The target was a TPM domain-containing protein from Pseudomonadota, possibly a single domain of it, with this sequence: MGIRRIGKHLFTSRGKVYRAFSPDAFDAIERAIKASETRHAGQIRFVVEGALDGAPLFRDQPARERALDIFSQLRIWDTEHNNGVLIYLLLADHNVEIIADRGIDGRVGAGAWEAICREMEAEFRQGRFEQGVLRGIDRITAHLAEHFPRNGPNDNELPDAPVVV

Its binding site combined a helical surface bearing L68, F71, S72 and Q73 with a loop bearing R75, W77, D78 and N82, while D101 and R102 lay alongside.

The starting design was a 91-residue minibinder: SKELKKELIKDFKKLAKKFGDDNIKKVMRKLLKKYKKDKELMNAIHAVIASYFGVIPKPSSELSEEEKKKEFEKIVEEKKKELKKMIELEN

A model of the two together, with the target as the first chain:
């Protein structure tokens, strides 16, 4: 129901992100992404948004469409082997979307991404936000390592730091 | 401006034709570089990119290069129509 969702997002404060993720949690997530690069040649980005606002909110934008906008704007598509992966968390909805570029998505079925999202969302419902994200990174890393193993110098094509929108 | 919006559509068509479907990233990079000072056009380019990655069938080892090209051309044509509508070239 779009009106109820809009109301929920209007009443969700930006401070909710920082209550869910301490600075230490963001550091741990960044380190986990960086450490994963020893196992794969792909790229992982984590983005968290507390709630939608502005035009996205009043259009009642689905979280997946928002994730695709972010995937484009952060140029996660812009890797040599099309192996970038976005983890997007929309806190007001407790919704996780994984957007994987063509190089990895074509080798991994949509069901695998959905299963990872469900695992992360289960942790988030228990208030374990850092743990949920670290779980997702580990699961995505396994897929990247299988299909894009590290075989030489690692060109880090995207930043590792989490993004708060 | 309307003139820059019309130029973007012409550039998209020209670059897509020149580079083909296997080089969509080169097209997007050139458009983002050329129009980087115009925030409205940059948003439109990013919207087209987001739409492309939202509907492009994932490649598989079983799709021929011809099949990939055909699917890409379908989606590029659809996105050109969307971009035209977004920037109201019919005014």
């Amino acid at each position: 129901m779009g009106i109820r969702r809009i109301g929920k997002h209007l009443f969700t404060s930006r401070g909710k992100v920082y209550r869910a993720f301490s600075p230490d949690a963001f550091d741990a997530i960044e380190r986990a992404i960086k450490a994963s690069e020893t196992r794969h040649a792909g790229q992982i980005r984590f983005v968290v948004e507390g709630a939608l606002d502005g035009a996205p909110l009043f259009r009642d934008q689905p979280a997946r469409e928002r994730a695709l906008d972010i995937f484009s704007q952060l140029r996660i598509w812009d890797t040599e082997h099309n192996n970038g992966v976005l983890i997007y968390l929309l806190l007001a909805d407790h919704n996780v979307e994984i957007i994987a570029d063509r190089g990895i998505d074509g080798r991994v079925g949509a069901g695998a991404w959905e299963a990872i999202c469900r695992e992360m969302e289960a942790e988030f419902r228990q208030g374990r936000f850092e743990q949920g994200v670290l779980r997702g990174i580990d699961r995505i890393t396994a897929h990247l390592a299988e299909h894009f193993p590290r075989n030489g110098p690692n060109d880090n094509e995207l930043p590792d730091a989490p993004v708060v929108v | 401006s309307k003139e820059l919006k019309k130029e973007l559509i012409k550039d998209f068509k020209k670059l897509a034709k020149k580079f083909g479907d296997d080089n969509i990233k080169k097209v997007m990079r050139k458009l983002l570089k050329k129009y980087k000072k115009d925030k409205e056009l940059m948003n439109a380019i990013h919207a087209v990119i987001a739409s492309y990655f939202g509907v492009i069938p994932k490649p598989s080892s079983e799709l021929s290069e011809e099949e990939k090209k055909k699917e890409f051309e379908k989606i590029v044509e659809e996105k050109k129509k969307e971009l035209k509508k977004m920037i109201e070239l019919e005014n």

From helix 2, binder K25, M28, R29 and L32 surrounded target W77. From helix 3, binder H46, I49, A50 and F53 met the target's helical surface. All structures and effects on binding were computed from a model's assessment of the interface, and none was measured. Each variant was built on and compared with the best design so far, called the reference.

Variant 1 was R29->Y + F53->W. Binder R29 had formed a salt bridge with target D78, and F53 had rested against target F71 and W77. The pair was predicted to be strongly deleterious. The binder could not be placed reliably, so a lost charge pair and an oversized ring were only possible explanations.

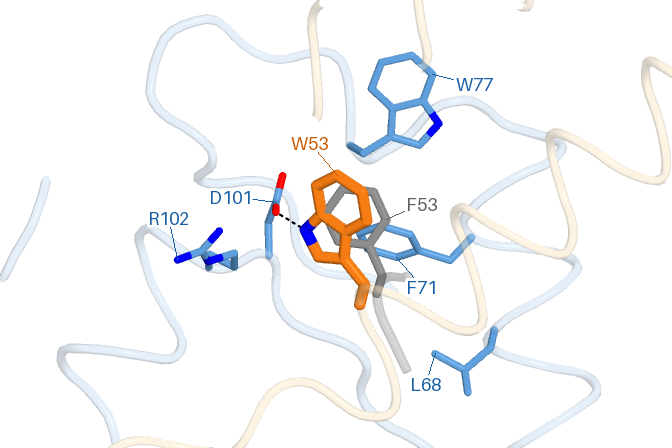
F53->W is shown near target L68, F71, W77 and R102, with the old side chain gray, the new one orange and target residues blue. Throughout, dashed lines are the polar contacts of just the one model drawn; the description keeps to bonds found in a majority of the models.

Variant 2, D21->E + K26->E, changed a loop residue and a helix 2 residue, neither in regular contact with the target. It came out far ahead in the prediction and became the reference. Neither glutamate engaged the target, but binder K25 gained a salt bridge to target D101 and a hydrogen bond to the W77 backbone. The benefit was presumably indirect, perhaps because a more negative surface suited this arginine-bordered site.

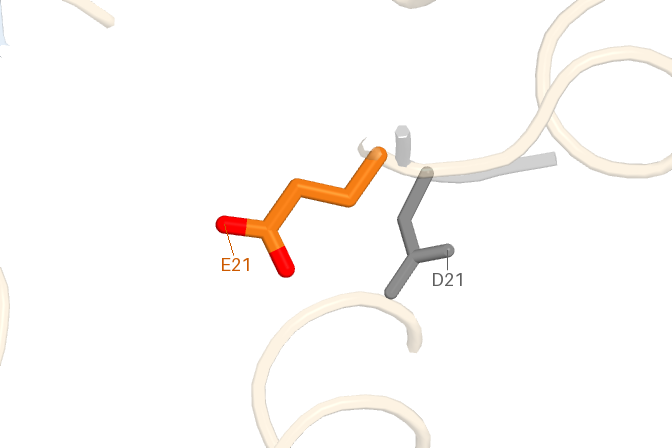
D21->E is shown, with no target residue near enough to draw.

Variant 3 combined E21->S + M28->K + P57->N. Binder E21 had no consistent partner, M28 lay against target W77, and P57 grazed target R102. Predicted affinity fell sharply. No dependable binding mode emerged, although placing a charge against the largely nonpolar tryptophan ring was a plausible cost.

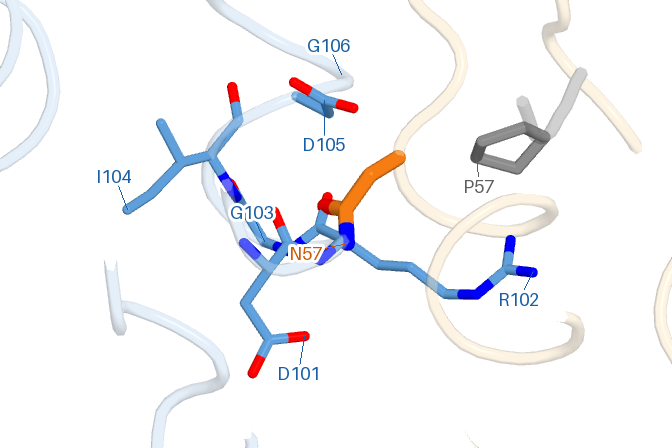
P57->N is shown overlaid on the earlier design's pose, near target D101, R102 and D105.

Variant 4 was M28->F + H46->N + P57->N. Binder M28 and P57 were positioned as before, and H46 hydrogen-bonded to target S72 and touched Q73. This variant outperformed the reference in silico, and all three substitutions were carried forward. Binder F28 stayed on target W77, N46 still engaged target S72 and Q73, and N57 added a hydrogen bond to the target A100 backbone. Aromatic packing and the new bond may both have helped, but their contributions were not separated.

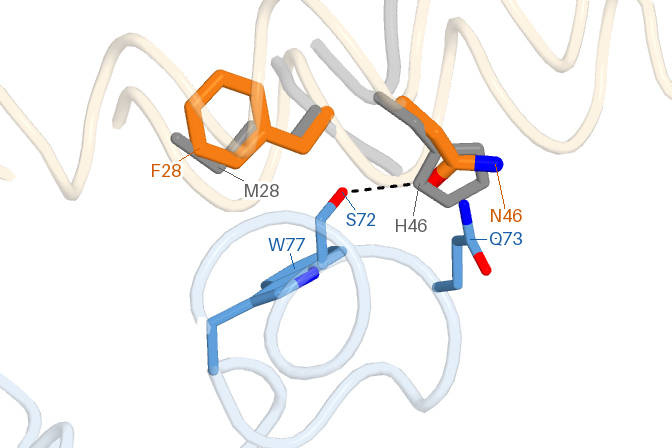
H46->N + M28->F is shown with target S72, Q73 and W77.

Variant 5 introduced L32->F + N46->M + F53->I. Binder L32 had contacted target R75 and W77, N46 had bonded to target S72, and F53 had spanned target F71 and W77. It was predicted to bind much worse. The packing partners remained, but M46 bonded to target S72 only through its backbone. Losing the side-chain bond, or fitting the aromatic patch less closely, may have been responsible.

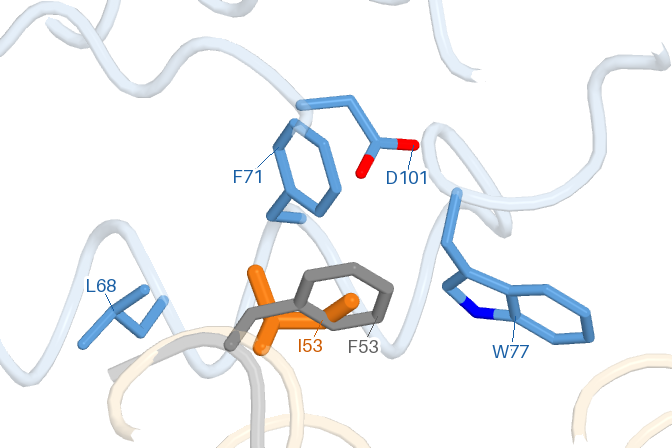
F53->I is shown with target L68, F71, W77 and D101.

Variant 6, R29->H + F53->M, again replaced the binder's partners for target D78 and the F71/W77 patch. It fell far behind in the prediction. Binder H29 made a hydrogen bond in place of the salt bridge, M53 reached both rings, and K25 lay near the similarly charged target R102. Weaker electrostatics and a flexible chain replacing a flat ring were likely costs.

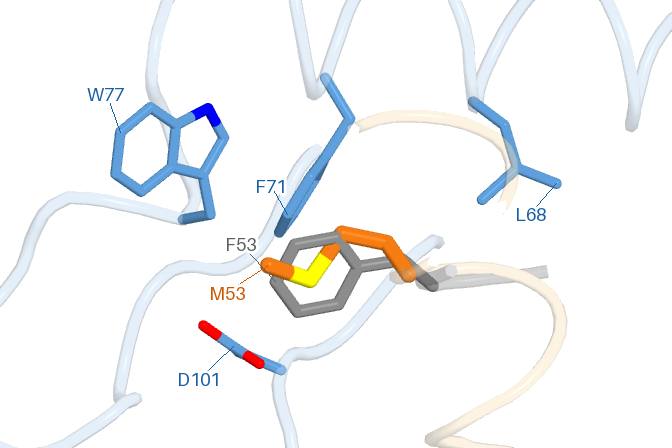
F53->M is shown with target L68, F71, W77 and D101.

Variant 7 was K25->W + L32->E + A50->N. Binder K25 had linked target W77, N82 and D101, while L32 touched target R75 and W77, and A50 touched target L68. The combination was predicted to be highly deleterious. No reliable complex was obtained. A bulky ring at a polar site and polar groups at packing positions could each have interfered.

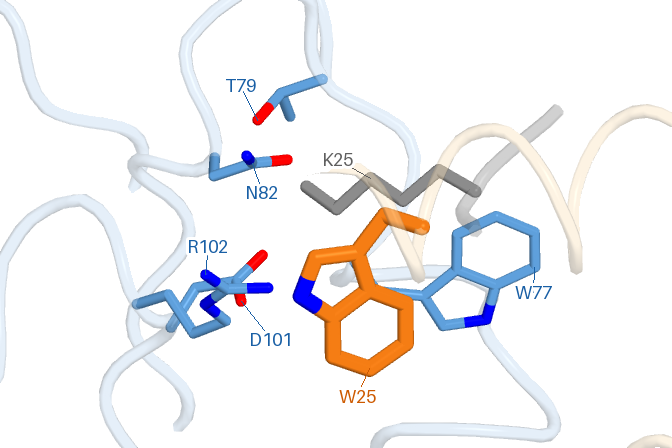
K25->W is shown with target W77, N82, D101 and R102.

Variant 8, G20->Y + R29->K, altered a loop glycine that brushed target R102 and the arginine paired with target D78. It was predicted to be neutral and was not adopted. Binder Y20 found no lasting partner, while K29 preserved the salt bridge, suggesting that either positive side chain could serve. Binder K25 lost its bonds to target W77 and D101, perhaps offset by a new bond to the target E80 backbone and added helix 3 packing against target R102.

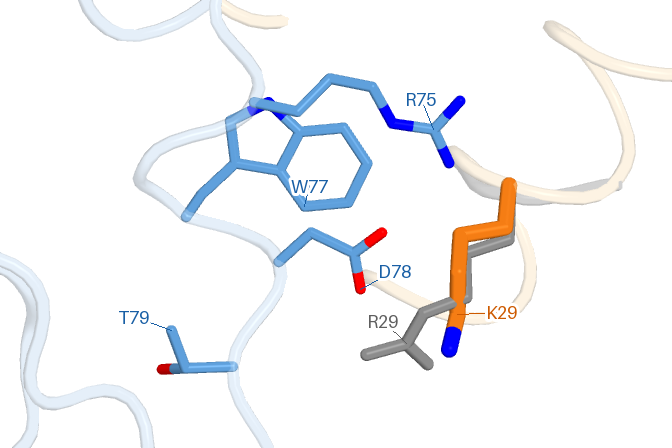
R29->K is shown with target R75, W77, D78 and T79.

Variant 9, K25->I + N57->W, replaced the lysine bonded to target W77, N82 and D101 and the asparagine bonded to target A100. Predicted affinity decreased. Binder I25 lay against target W77 and R102, and W57 reached target L68, F71, I99 and D101. The added packing apparently did not repay the lost polar bonds.

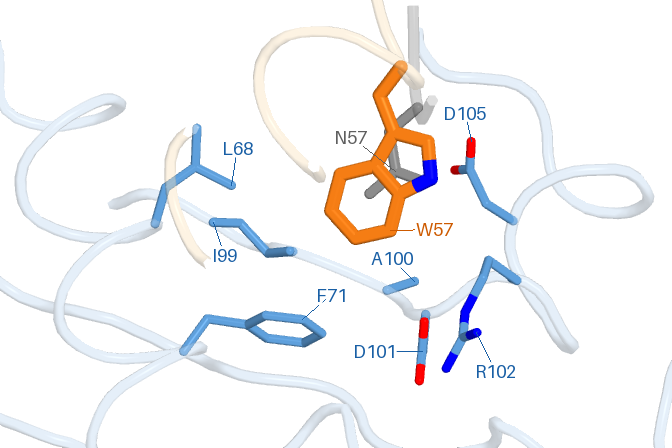
N57->W is shown with target L68, F71, I99, A100 and D101.

Variant 10, K25->N + L32->Q + N57->Y, changed those same positions and the leucine beside target R75 and W77. It underperformed badly in silico. Hydrogen bonds were nevertheless plentiful, joining binder N25 to target W77, N82 and R102, Q32 to target R75, and Y57 to target A100. They may have been poor compensation for the lysine's charge and the leucine's nonpolar surface.

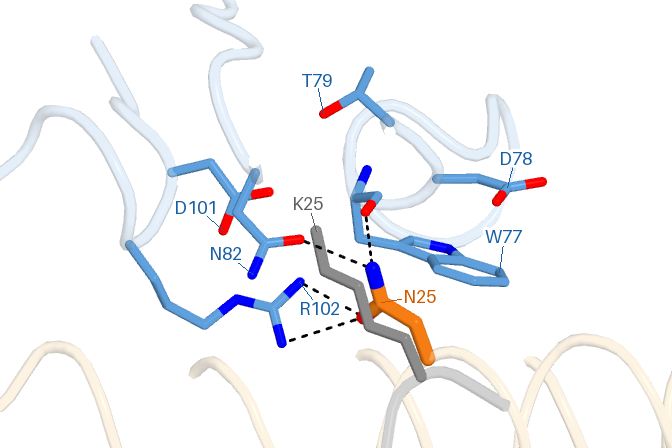
K25->N is shown with target W77, N82, D101 and R102.

Variant 11 was K13->L + N57->F + E88->P. Of these binder residues, only N57 had a steady partner, target A100. The prediction put it far behind. Binder F57 exchanged the hydrogen bond for packing around target L68, F71 and I99, and K25 lost its bonds to target W77 and D101. Proline, which lacks a backbone amide hydrogen, may also have disturbed binder helix 4.

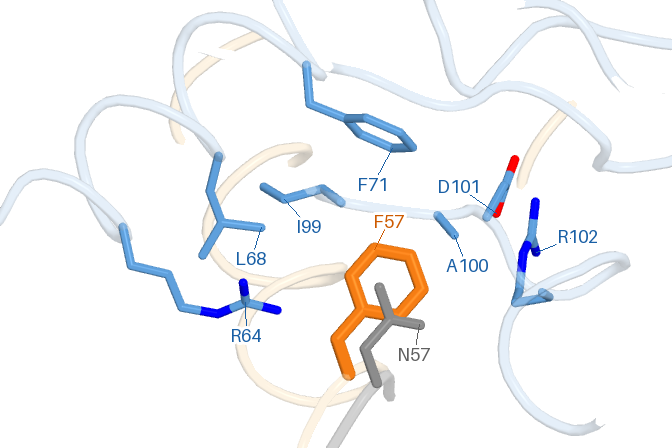
N57->F is shown with target L68, F71, I99, A100 and D101.

Variant 12 combined L32->Q + Y52->T + G54->V. Binder L32 had adjoined target R75 and W77, whereas Y52 and G54 only skimmed target R102 and L68, respectively. Predicted binding was much worse. The binder shifted, with Q32 bonding to the target S72 backbone and V54 meeting target L68, and the salt bridge to target D101 disappeared. Lost leucine packing or added bulk at position 54 could have displaced the helices.

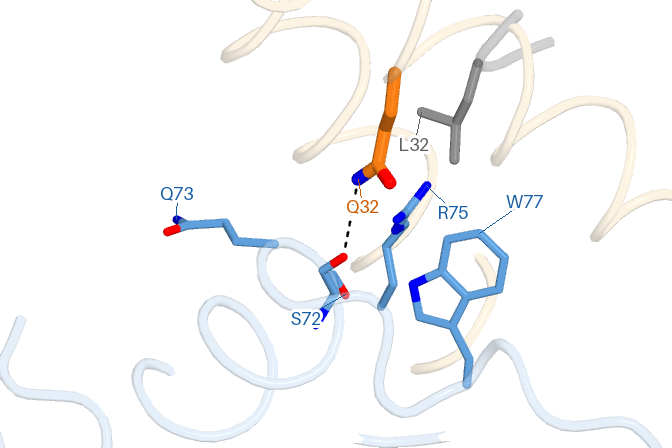
L32->Q is shown with target S72, Q73, R75 and W77.

Variant 13, R29->A + L32->R, changed two neighbours of target W77, including the partner of target D78. It came out behind in the prediction. Binder A29 could form no salt bridge, and R32 sat close to target R75. Moving the positive charge along the helix had probably traded attraction for repulsion.

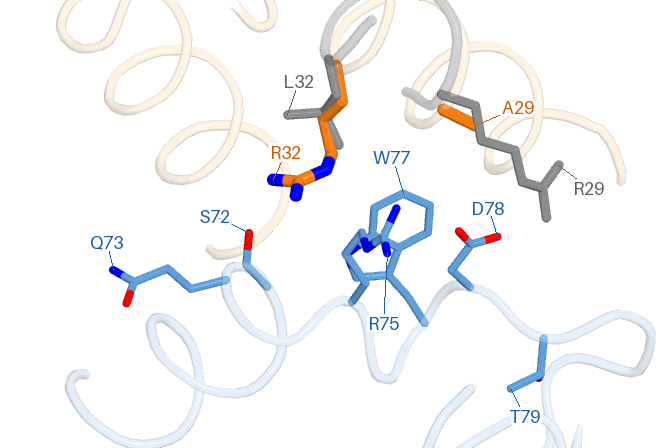
L32->R + R29->A is shown with target R75, W77 and D78.

Variant 14, F53->L + N57->Q, altered the binder's contacts with target F71 and W77 and with target A100. It was predicted to bind worse. Both new residues kept the same partners, so the contacts did not explain the decline.

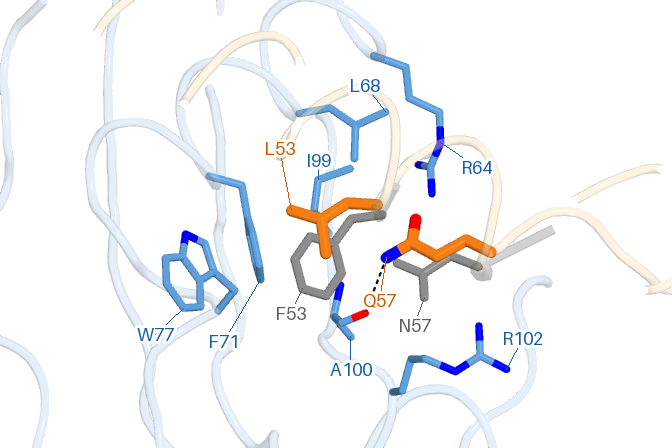
F53->L + N57->Q is shown with target F71, W77, I99 and A100.

Variant 15 was K25->T + Y52->W + N57->W. The original residues had, respectively, linked target W77, N82 and D101, grazed target R102, and bonded to target A100. It underperformed in silico. Binder W52 leaned on target R102, but T25 kept only packing against target W77, and W57 had no stable contact. Lost polar bonds were again a likely cause.

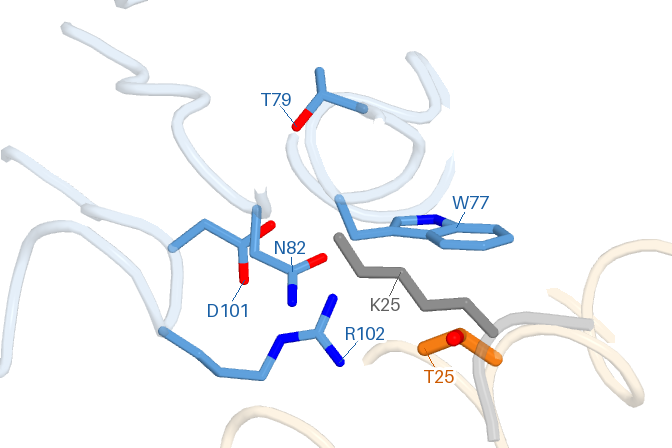
K25->T is shown with target W77, N82, D101 and R102.

Variant 16, F28->M + Y52->L + F53->L, replaced binder rings lying against target W77, near R102, and across F71 and W77. Predicted affinity dropped steeply. Binder M28 and L53 retained their aromatic partners, but A50 moved from target L68 to D69, and K25 lost its salt bridge. The rings may have helped seat the binder.

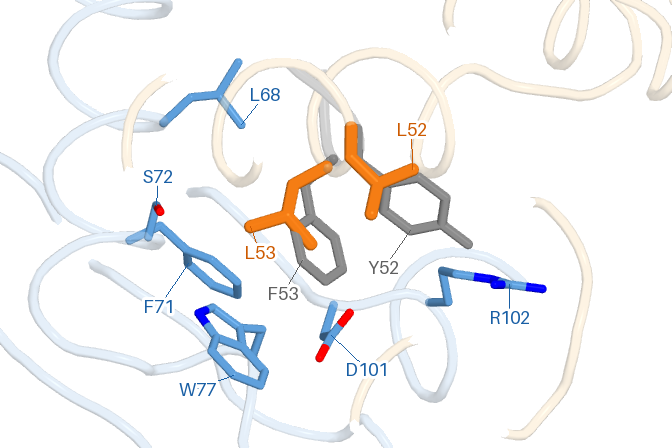
F53->L + Y52->L is shown with target F71, S72, W77 and R102.

Variant 17 was R29->N + G54->V + I56->G. Binder R29 had paired with target D78, G54 had brushed target L68, and I56 had rested on target R102. It was predicted to be strongly deleterious. Binder N29 bonded to target R75, V54 met target L68, and G56 lost contact. Losing the salt bridges to target D78 and D101 probably hurt, and glycine may have loosened helix 3.

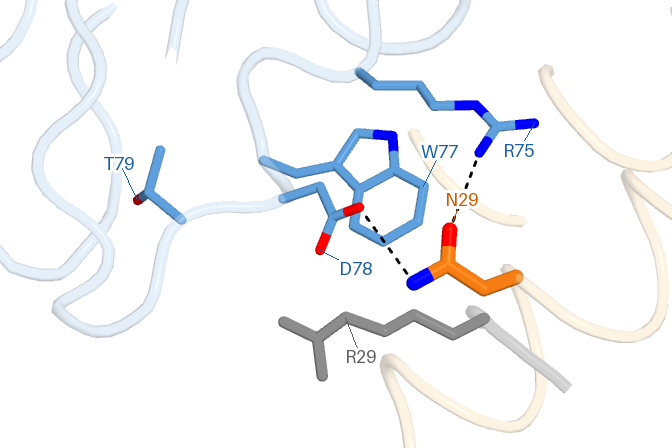
R29->N is shown with target R75, W77, D78 and T79.

The best design overall was variant 4, which carried D21->E + K26->E + M28->F + H46->N + P57->N and was predicted to bind far better than the start. Its sequence was: SKELKKELIKDFKKLAKKFGEDNIKEVFRKLLKKYKKDKELMNAINAVIASYFGVINKPSSELSEEEKKKEFEKIVEEKKKELKKMIELEN

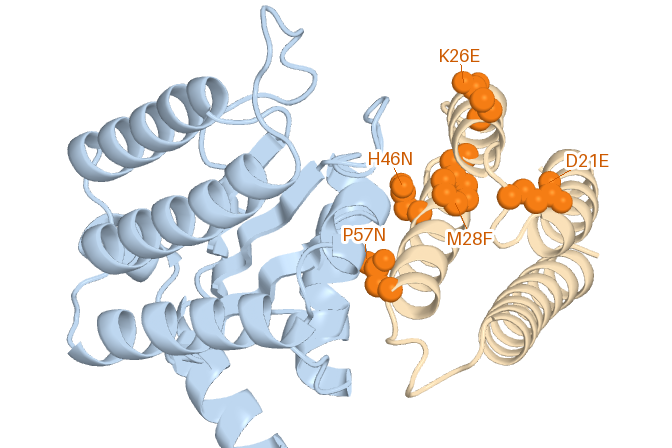
The final complex is shown with the target pale blue, the binder pale orange and side chains differing from the start as orange spheres.

The predictions favored a binder that enclosed target W77 with nonpolar side chains, here F28, L32, I49 and F53, with F53 also reaching target F71. Around this core they favored lysine at binder position 25 for target N82 and D101, and arginine or lysine at 29 for target D78. Short amides at binder positions 46 and 57 suited target S72 and the A100 backbone, and glutamates at 21 and 26 helped as a pair without steady contact. Because substitutions always came in groups, these preferences remained inferences. The predictions disfavored combinations that replaced binder K25, L32, F53 or N57, removed the positive charge at 29, enlarged G54, or introduced proline or glycine into a helix, even when new contacts appeared.